Biochemist: The target is a RelE/StbE family addiction module toxin from Bacteroides: MKIQYDIEAKRQIGEIFKYGKMKFGVQTALKYKEKLREKISTLKQNPLIGNIEWLLTDEEHEYRFLLVKPYKIIYSIKGDIIRIHLFWHIHRNPDILKDYPIGVCEEVSPYGKM

The starting binder is an antibody Fv: VH: QVQLQESGPGLVKPSETLSLTCTVSGFSSSDVFLHWVRQAPGKGLEWLGVILTRGRRFYNTPFTSRLTISVDTSKNQFSLKLSSVTAADTAVYYCARANITAIDHWGQGTLVTVSS VL: EIVLTQSPDFQSVTPKEKVTITCRASQSVDRDLHWYQQKPDQSPKLLIKHATTLDSGIPSRFSGSGSGTDFTLTINSLEAEDAATYYCQQTFVPPLTFGQGTKLEIK

Co-folded model of the target and the binder:
């Protein structure tokens, strides 16, 4: 199993680290970033360990999450690839998650961009 | 105004299928999450299942083999079928609406008794 | 499956007193916890959504607090009409679950 981060997930890791460094100092921010990486790496051995994110899951797409407080790490599995879509802060209104644009910024059809 | 109304037979024989319909008004059944919840006499609330706006269904674990929830959006109707019933399925059955997660409207409930 | 344990199961209370009901989740449900009131022979009614937000039309004497695993419903000055059974519910992950209920009666 290979782990790939969506562009939005990469951006959010940067924001989490910057905020953590500013508020709690660089050592704390690095420890938390490593905690995130370690938790995500467990998916390589057990990709189905995360809970189902029922607000995003439909008949065509199954989304799951890992919890590393205060973030939900939203991911999905397609073939041998585990995609990390976003980091969702648990203090945000959970009802907003239902309409969050997962994967929209990954690919834009040449025809749809026009 | 939002309304939900359960209907169906009040008496069902053991081993048969319990079949209920919820008629909704004041909203489109395709725009909300629709739940079935039951309450045995003198007992607490038991969640049975939900159908989401995109058609995905989730059922409570003991019911996964016996329960079917469906929606007919053209009639604003929402259905429950529970097969192979026993006396333990005697309860008041509620249909309910959630605007996403919290259930904000409940039907009046209908008592279904499973007895010979 | 996430188990919600309410406390107390039953409480007999005097009008105008402050009443506190707790709900403890077996694992974190963040703030995806809701409170319902069920008066005798009636359908449940939503009181509080997402742990702390009063539903429209609910009296301000009701409040909710908590996140994660420990949640509290508070009635700051009990009225006779508040005699009911109260349920918490989590919507964090299926199967969705209710607490066992807390029955309040007037002394």
């Amino acid at each position: 199993m290979k782990i790939q981060y969506d562009i939005e997930a990469k951006r959010q890791i940067g924001e989490i680290f910057k905020y953590g460094k500013m508020k709690f100092g660089v050592q704390t921010a690095l420890k938390y970033k490593e905690k995130l990486r370690e938790k995500i790496s467990t998916l390589k051995q057990n990709p189905l360990i995360g809970n189902i994110e029922w607000l995003l899951t439909d008949e065509e797409h199954e989304y799951r999450f890992l919890l590393v407080k205060p973030y939900k790490i939203i991911y999905s599995i397609k073939g041998d690839i585990i995609r990390i879509h976003l980091f969702w802060h648990i203090h945000r209104n959970p009802d907003i998650l239902k309409d969050y644009p997962i994967g929209v910024c990954e690919e834009v059809s040449p025809y749809g961009k026009m | 105004q939002v309304q939900l109304q359960e209907s169906g037979p009040g008496l069902v024989k053991p081993s048969e299928t319990l079949s209920l319909t919820c008629t909704v008004s004041g909203f489109s059944s395709s725009d909300v999450f629709l739940h079935w919840v039951r309450q045995a006499p003198g007992k607490g609330l038991e969640w049975l299942g939900v159908i989401l706006t995109r058609g995905r269904r989730f059922y409570n674990t003991p019911f996964t083999s016996r329960l079917t929830i469906s929606v007919d959006t053209s009639k604003n109707q929402f259905s429950l079928k529970l097969s192979s019933v026993t006396a333990a399925d005697t309860a008041v059955y509620y249909c309910a609406r959630a605007n996403i997660t919290a259930i904000d409207h409940w039907g009046q409930g209908t008592l279904v008794t499973v007895s010979s | 499956e996430i188990v919600l344990t309410q406390s107390p199961d039953f409480q007999s209370v005097t009008p105008k007193e402050k009443v506190t009901i707790t709900c403890r989740a077996s694992q974190s449900v963040d703030r995806d916890l809701h409170w319902y009131q069920q008066k005798p022979d009636q359908s449940p009614k939503l009181l509080i959504k997402h742990a702390t937000t009063l539903d429209s039309g609910i009296p301000s004497r009701f409040s909710g607090s908590g996140s994660g695993t420990d949640f509290t419903l508070t009635i700051n000055s009990l009225e006779a009409e508040d005699a009911a059974t109260y349920y918490c519910q989590q919507t964090f992950v299926p199967p969705l679950t209710f607490g066992q209920g807390t029955k309040l009666e007037i002394k």

How does it sit on the toxin?

Structural biologist: Every structure and outcome here is a computed prediction, with no assay behind it. Numbering runs sequentially along each chain. Target Trp54 is surrounded by heavy-chain Phe33, Leu52 and Phe58 and light-chain Thr91, Pro94 and Leu96. The arginines of CDR-H2 face target Asp58 and Glu59, CDR-H3 meets target Asp95 and Lys98, and the light chain reaches target Phe65 and Ile90.

Biochemist: What does light-chain Arg31Tyr do?

Structural biologist: This CDR-L1 arginine only grazes the target from Ile90 to Pro94. The replacement is predicted to be harmless, with no clear gain. Tyrosine rests against target His91 and hydrogen-bonds to it, apparently adding little. The starting design remains the parent sequence, the base for the next design.

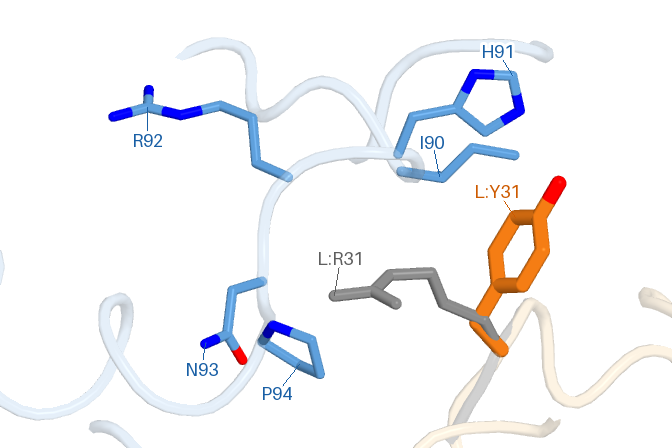
Light-chain Arg31Tyr beside target Ile90 to Pro94, with the old side chain gray, the new one orange and target residues blue. The close-ups each come from a single predicted structure, whose polar contacts are dashed; the description keeps to bonds found in a majority of the models.

Biochemist: And heavy-chain Ile100Asp?

Structural biologist: The isoleucine, in CDR-H3, lies against target Asp95 and Lys98. Predicted affinity falls, so it stays. No reliable pose emerges, but a carboxylate beside target Asp95 would plausibly be repelled.

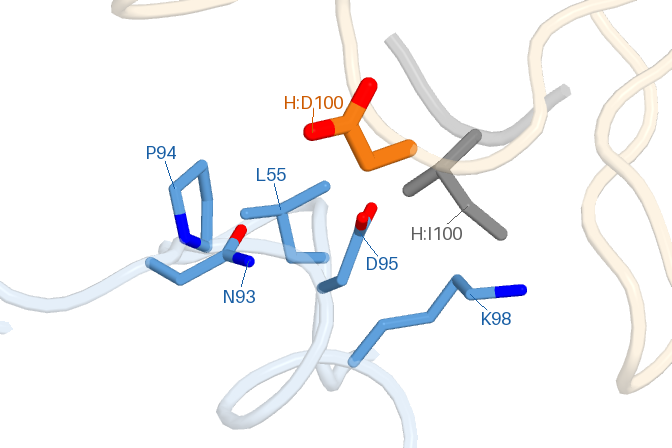
Heavy-chain Ile100Asp near target Pro94, Asp95 and Lys98.

Biochemist: What about light-chain Leu96Phe?

Structural biologist: This CDR-L3 leucine touches target Trp54. Phenylalanine is expected to hurt and is not kept. Its placement is uncertain; a larger, rigid ring may fit poorly beside the indole.

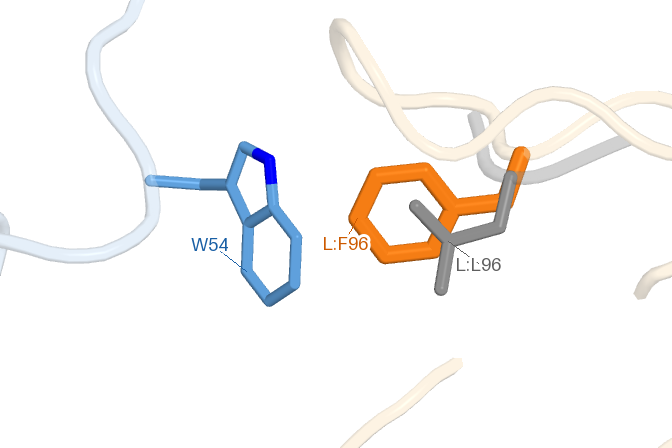
Light-chain Leu96Phe next to target Trp54.

Biochemist: Suppose heavy-chain Phe33Ser/Gly55Gln accompanies light-chain Arg31Tyr.

Structural biologist: Heavy-chain Phe33, in CDR-H1, contacts target Trp54, Leu55 and Lys98. Heavy-chain Gly55 just reaches target Glu59, and light-chain Arg31 skims the target around His91. Predicted affinity is about level, leaving the parent sequence unchanged. Serine makes no consistent contact, glutamine still only brushes Glu59, and tyrosine meets target Ile90 and hydrogen-bonds to His91. Heavy-chain Thr101 gains contact with target Trp54, perhaps offsetting the missing ring.

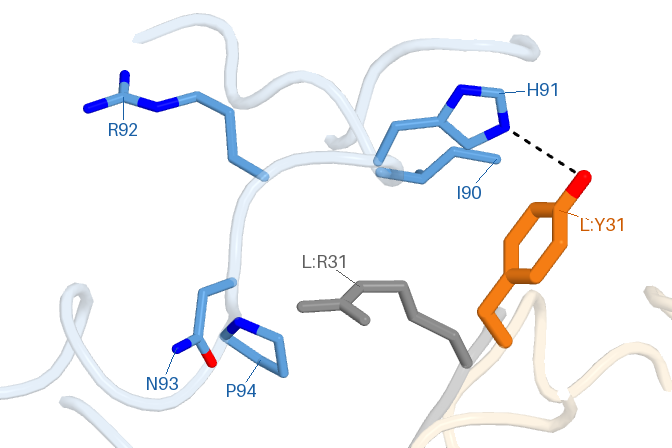
Light-chain Arg31Tyr with target Ile90, His91 and their neighbors.

Biochemist: How does heavy-chain Phe58Leu fare?

Structural biologist: This CDR-H2 ring lies on target Ile52 and Trp54. The modelled interaction gets weaker, and phenylalanine is retained. There is no dependable structure, but leucine probably covers that hydrophobic pair less well than a broad aromatic face.

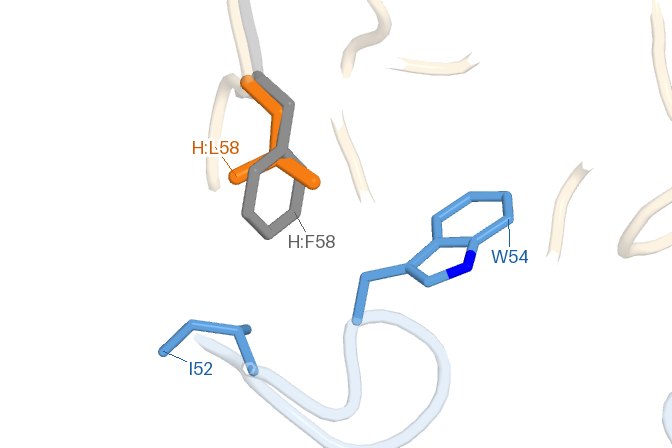
Heavy-chain Phe58Leu beside target Ile52 and Trp54.

Biochemist: What happens with heavy-chain Arg54Ile plus light-chain Asp30Glu?

Structural biologist: The arginine rests on target Asp58, and the CDR-L1 aspartate on target Ile90. Predicted affinity rises, making this the parent sequence. Isoleucine keeps the Asp58 contact, while glutamate touches both Ile90 and target Leu67. Heavy-chain Arg56 trades target Asp58 for a salt bridge to Glu62, and light-chain Arg31 settles against target Pro94, although heavy-chain Asp31 approaches the like-charged target Asp99. Glutamate's longer reach and the new salt bridge may contribute, but neither replacement can be credited alone.

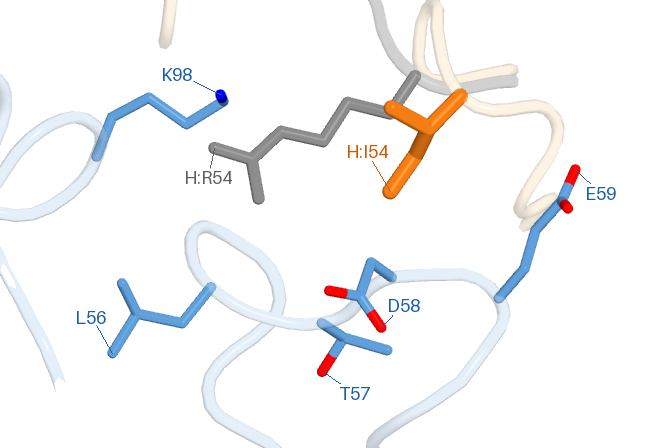
Heavy-chain Arg54Ile near target Leu56, Asp58 and Lys98.

Biochemist: And heavy-chain Arg56Lys on that background?

Structural biologist: The arginine now touches target Thr57 as well as pairing with Glu62. Lysine is predicted to destabilize the complex greatly, so the parent sequence stands. No trustworthy pose is available. Since the charge is preserved, arginine's reach or hydrogen-bonding geometry may matter in this version of the loop.

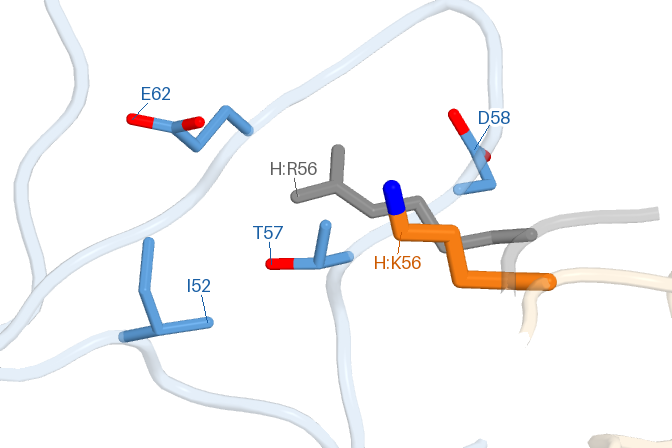
Heavy-chain Arg56Lys with target Thr57, Asp58 and Glu62.

Biochemist: What of heavy-chain Phe33Asn/Ile100Gly with light-chain Arg31Asn?

Structural biologist: The phenylalanine covers target Trp54, Leu55 and Lys98, and the isoleucine meets target Asp95 and Lys98. The arginine contacts target His91 and Pro94, hydrogen-bonding to the His91 backbone. Predicted affinity falls sharply, and the design is dropped. Giving up several contacts together could be responsible, but without a settled pose or separate variants, the blame cannot be divided.

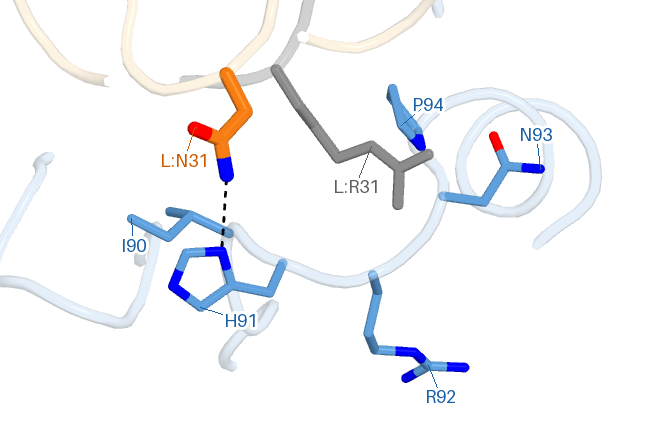
Light-chain Arg31Asn alongside target Ile90 to Pro94.

Biochemist: How about heavy-chain Arg56Tyr/Ile100Lys with light-chain Thr91Ser?

Structural biologist: The arginine engages target Thr57 and Glu62, the isoleucine touches target Asp95 and Lys98, and the CDR-L3 threonine hydrogen-bonds through its backbone to target Trp54. The modelled interaction gets much weaker, and nothing carries forward. The new contacts are uncertain, though tyrosine cannot supply the salt bridge, which is one possible cause.

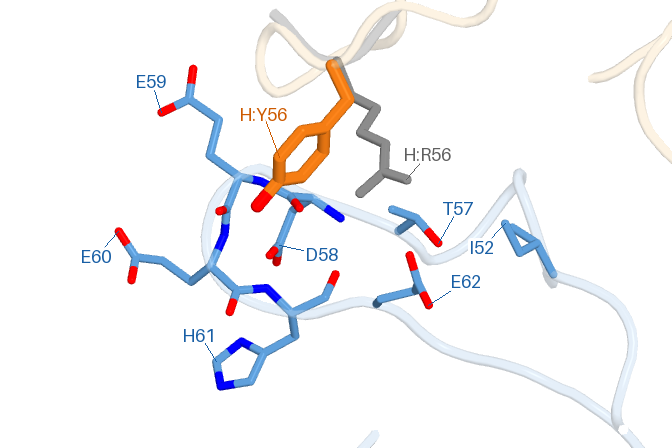
Heavy-chain Arg56Tyr, overlaid on the parent sequence's pose, near target Thr57, Asp58 and Glu62.

Biochemist: What does heavy-chain Leu52Asn/Ile54Arg/Arg56Lys give?

Structural biologist: All three sit in CDR-H2. In the parent sequence, the leucine scarcely reaches target Trp54 and Thr57, the isoleucine rests on target Asp58, and the arginine meets target Thr57 and Glu62. Predicted affinity rises substantially, and this becomes the parent sequence.

Heavy-chain Asn52 hydrogen-bonds to the backbone of target Trp54 and Thr57. The restored heavy-chain Arg54 does likewise with target Leu56 and Lys98 while lying against Leu56 and Asp58, and heavy-chain Lys56 runs along target Thr57 and Asp58. Heavy-chain Val50 and Thr101 gain contact with target Trp54, though the threonine loses target Leu55 and its hydrogen bond to Asp95. Heavy-chain Ile100 exchanges target Lys98 for Pro94.

The likely advantage is that polar side chains now satisfy exposed target backbone. The same lysine is expected to hurt by itself, so its effect seems to depend on its neighbors.

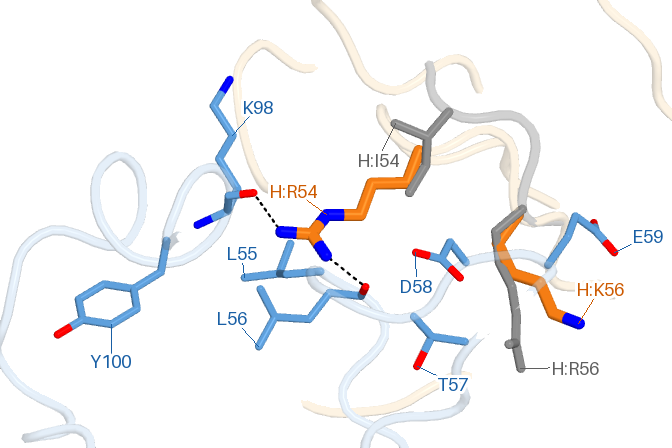
Heavy-chain Ile54Arg/Arg56Lys near target Leu56, Thr57, Asp58 and Lys98, with the earlier binder overlaid on the new pose.

Biochemist: And heavy-chain Phe33Tyr/Val50Thr with light-chain Leu96Tyr?

Structural biologist: All three original residues touch target Trp54, and the phenylalanine also meets target Leu55 and Lys98. The combination is predicted to be very harmful and is discarded. Its geometry is unresolved, but each replacement adds a hydroxyl, which could be costly to bury around the indole. The light-chain tyrosine may also crowd it.

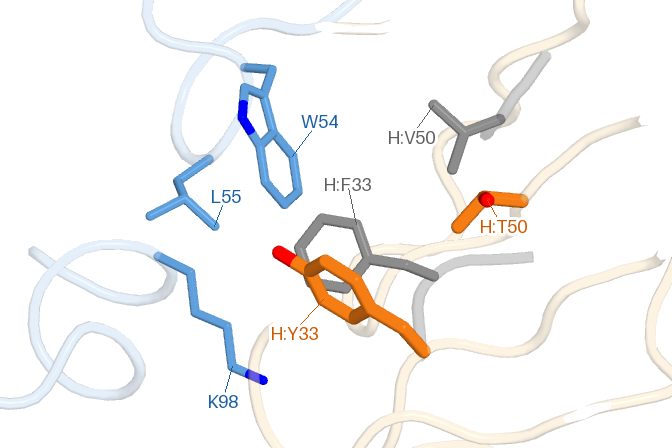
Heavy-chain Phe33Tyr/Val50Thr around target Trp54, Leu55 and Lys98.

Biochemist: What about heavy-chain Asn99Asp alone?

Structural biologist: This CDR-H3 asparagine makes only glancing contact with target Lys98. Predicted affinity falls steeply, so asparagine stays. With no credible pose, the contacts do not explain the loss; a nearby lysine evidently does not guarantee that an acid will suit.

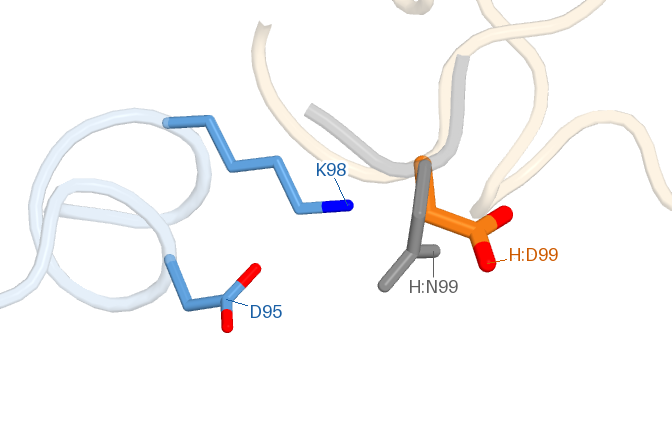
Heavy-chain Asn99Asp, overlaid on the parent sequence's pose, with target Asp95 and Lys98.

Biochemist: And heavy-chain Ile100Gly by itself?

Structural biologist: The isoleucine now sits against target Pro94 and Asp95. Glycine is predicted to stabilize the complex and joins the parent sequence. It hardly touches Asp95, but heavy-chain Thr101 regains target Leu55, and light-chain His50, in CDR-L2, gains contact with target Pro94. Less bulk or a more flexible backbone may let these neighbors settle. The earlier design containing this glycine has other replacements and a different CDR-H2, either of which could mask the benefit.

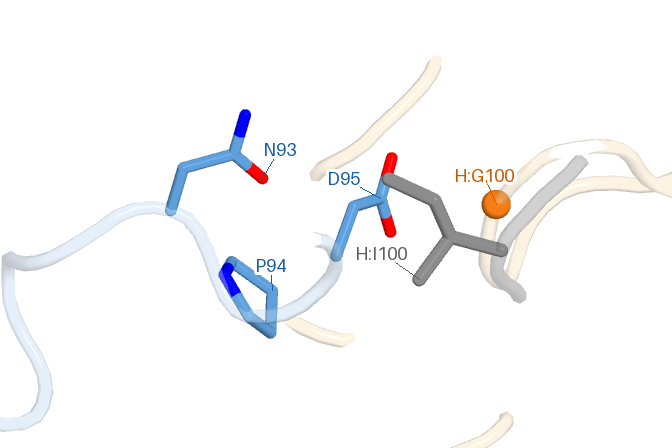
Heavy-chain Ile100Gly beside target Asn93, Pro94 and Asp95.

Biochemist: What follows from heavy-chain Thr53Lys/Gly100Lys with light-chain Glu30Met?

Structural biologist: The CDR-H2 threonine brushes target Lys98, the glycine brushes target Asp95, and the glutamate lies on target Leu67 and Ile90. This design is expected to hurt considerably and is set aside. Heavy-chain Lys53 presses against target Lys98, suggesting charge repulsion. Heavy-chain Lys100 contacts target Asp95, and methionine adds target Lys72 to the glutamate's partners, so more contact need not mean better predicted binding.

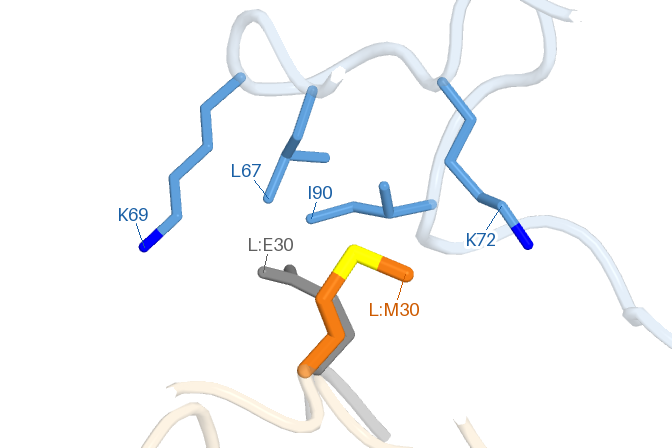
Light-chain Glu30Met among target Leu67, Lys69, Lys72 and Ile90.

Biochemist: How does heavy-chain Gly100Leu do with light-chain Asp32Leu?

Structural biologist: The glycine is in faint contact with target Asp95, as is the CDR-L1 aspartate with target Pro94. The modelled interaction gets far weaker, and the parent sequence holds. Each leucine lies against the corresponding target residue, while light-chain Phe92 loses target Lys72. Hydrophobic bulk beside a carboxylate may be unfavorable, or may displace neighboring contacts.

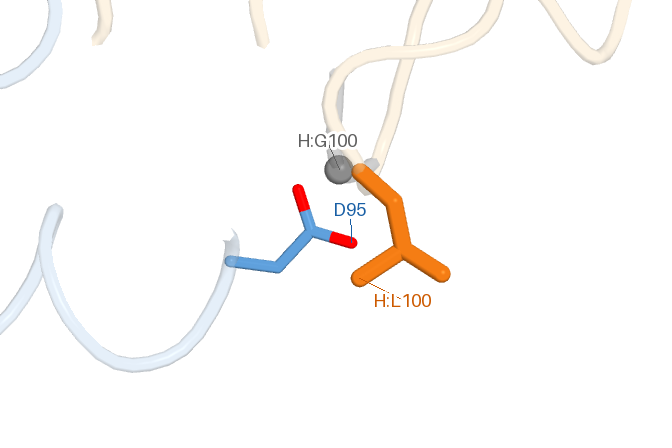
Heavy-chain Gly100Leu next to target Asp95.

Biochemist: And heavy-chain Lys56Asn/Phe58Trp with light-chain Pro94Met?

Structural biologist: The lysine touches target Thr57 and Asp58, the phenylalanine target Ile52, Trp54 and Thr57, and the CDR-L3 proline target Trp54. Predicted affinity falls, so none of the replacements is kept. Asparagine and methionine preserve their predecessors' contacts, but tryptophan loses target Ile52. Heavy-chain Val50 leaves target Trp54, and heavy-chain Asn52 and Arg54 lose their bonds to the backbone of target Trp54 and Leu56, respectively. Those losses seem to outweigh a new salt bridge from heavy-chain Arg54 to target Asp58 and new backbone hydrogen bonds from heavy-chain Asp31 and Asn99 to target Lys98.

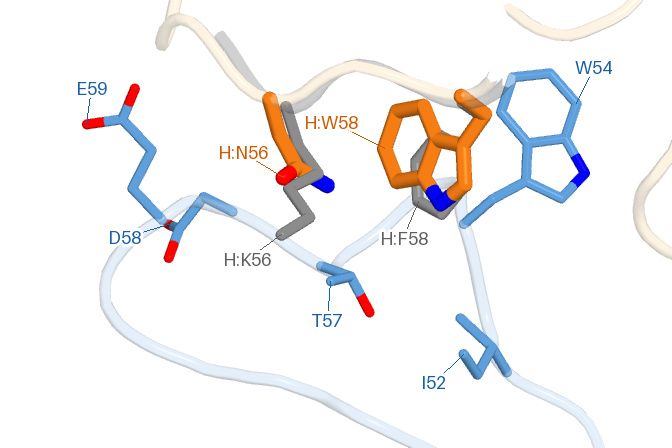
Heavy-chain Lys56Asn/Phe58Trp near target Ile52, Trp54, Thr57 and Asp58.

Biochemist: Which design comes out best overall?

Structural biologist: It carries heavy-chain Leu52Asn/Arg56Lys/Ile100Gly and light-chain Asp30Glu, with a confidently modelled interface and predicted affinity far above that of the start: VH: QVQLQESGPGLVKPSETLSLTCTVSGFSSSDVFLHWVRQAPGKGLEWLGVINTRGKRFYNTPFTSRLTISVDTSKNQFSLKLSSVTAADTAVYYCARANGTAIDHWGQGTLVTVSS VL: EIVLTQSPDFQSVTPKEKVTITCRASQSVERDLHWYQQKPDQSPKLLIKHATTLDSGIPSRFSGSGSGTDFTLTINSLEAEDAATYYCQQTFVPPLTFGQGTKLEIK

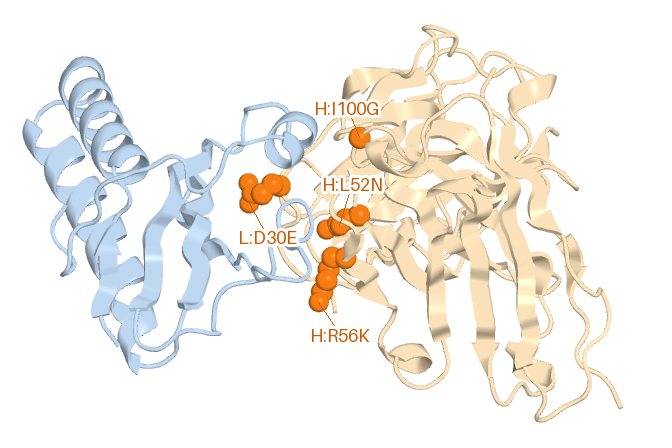
The whole final complex, with the target pale blue, the binder pale orange and side chains that differ from the start as orange spheres.

Biochemist: So what does this target want from a binder?

Structural biologist: The predictions favor a snug, nonpolar enclosure for target Trp54, built from heavy-chain Phe33, Val50 and Phe58 and light-chain Pro94 and Leu96, with a backbone hydrogen bond from light-chain Thr91. Single replacements support heavy-chain Phe58 and light-chain Leu96, whereas heavy-chain Phe33 can give way to serine in one combination.

In CDR-H2, they favor heavy-chain Asn52 and Arg54 bonding to target backbone, with Lys56 as part of that set. In that setting, heavy-chain position 100 does best as glycine, beside a Thr101 that reaches target Trp54, Leu55 and Asp95. Light-chain Phe92 and Val93 cover target Phe65, while light-chain Glu30 spans target Leu67 and Ile90.

They disfavor aspartate at heavy-chain position 99 or 100, a phenyl ring at light-chain position 96, and heavy-chain Lys56 without its CDR-H2 partners. Less certainly, since the replacements come in groups, they also disfavor several added hydroxyls around target Trp54, lysine against target Lys98, and paired leucines facing target Pro94 and Asp95.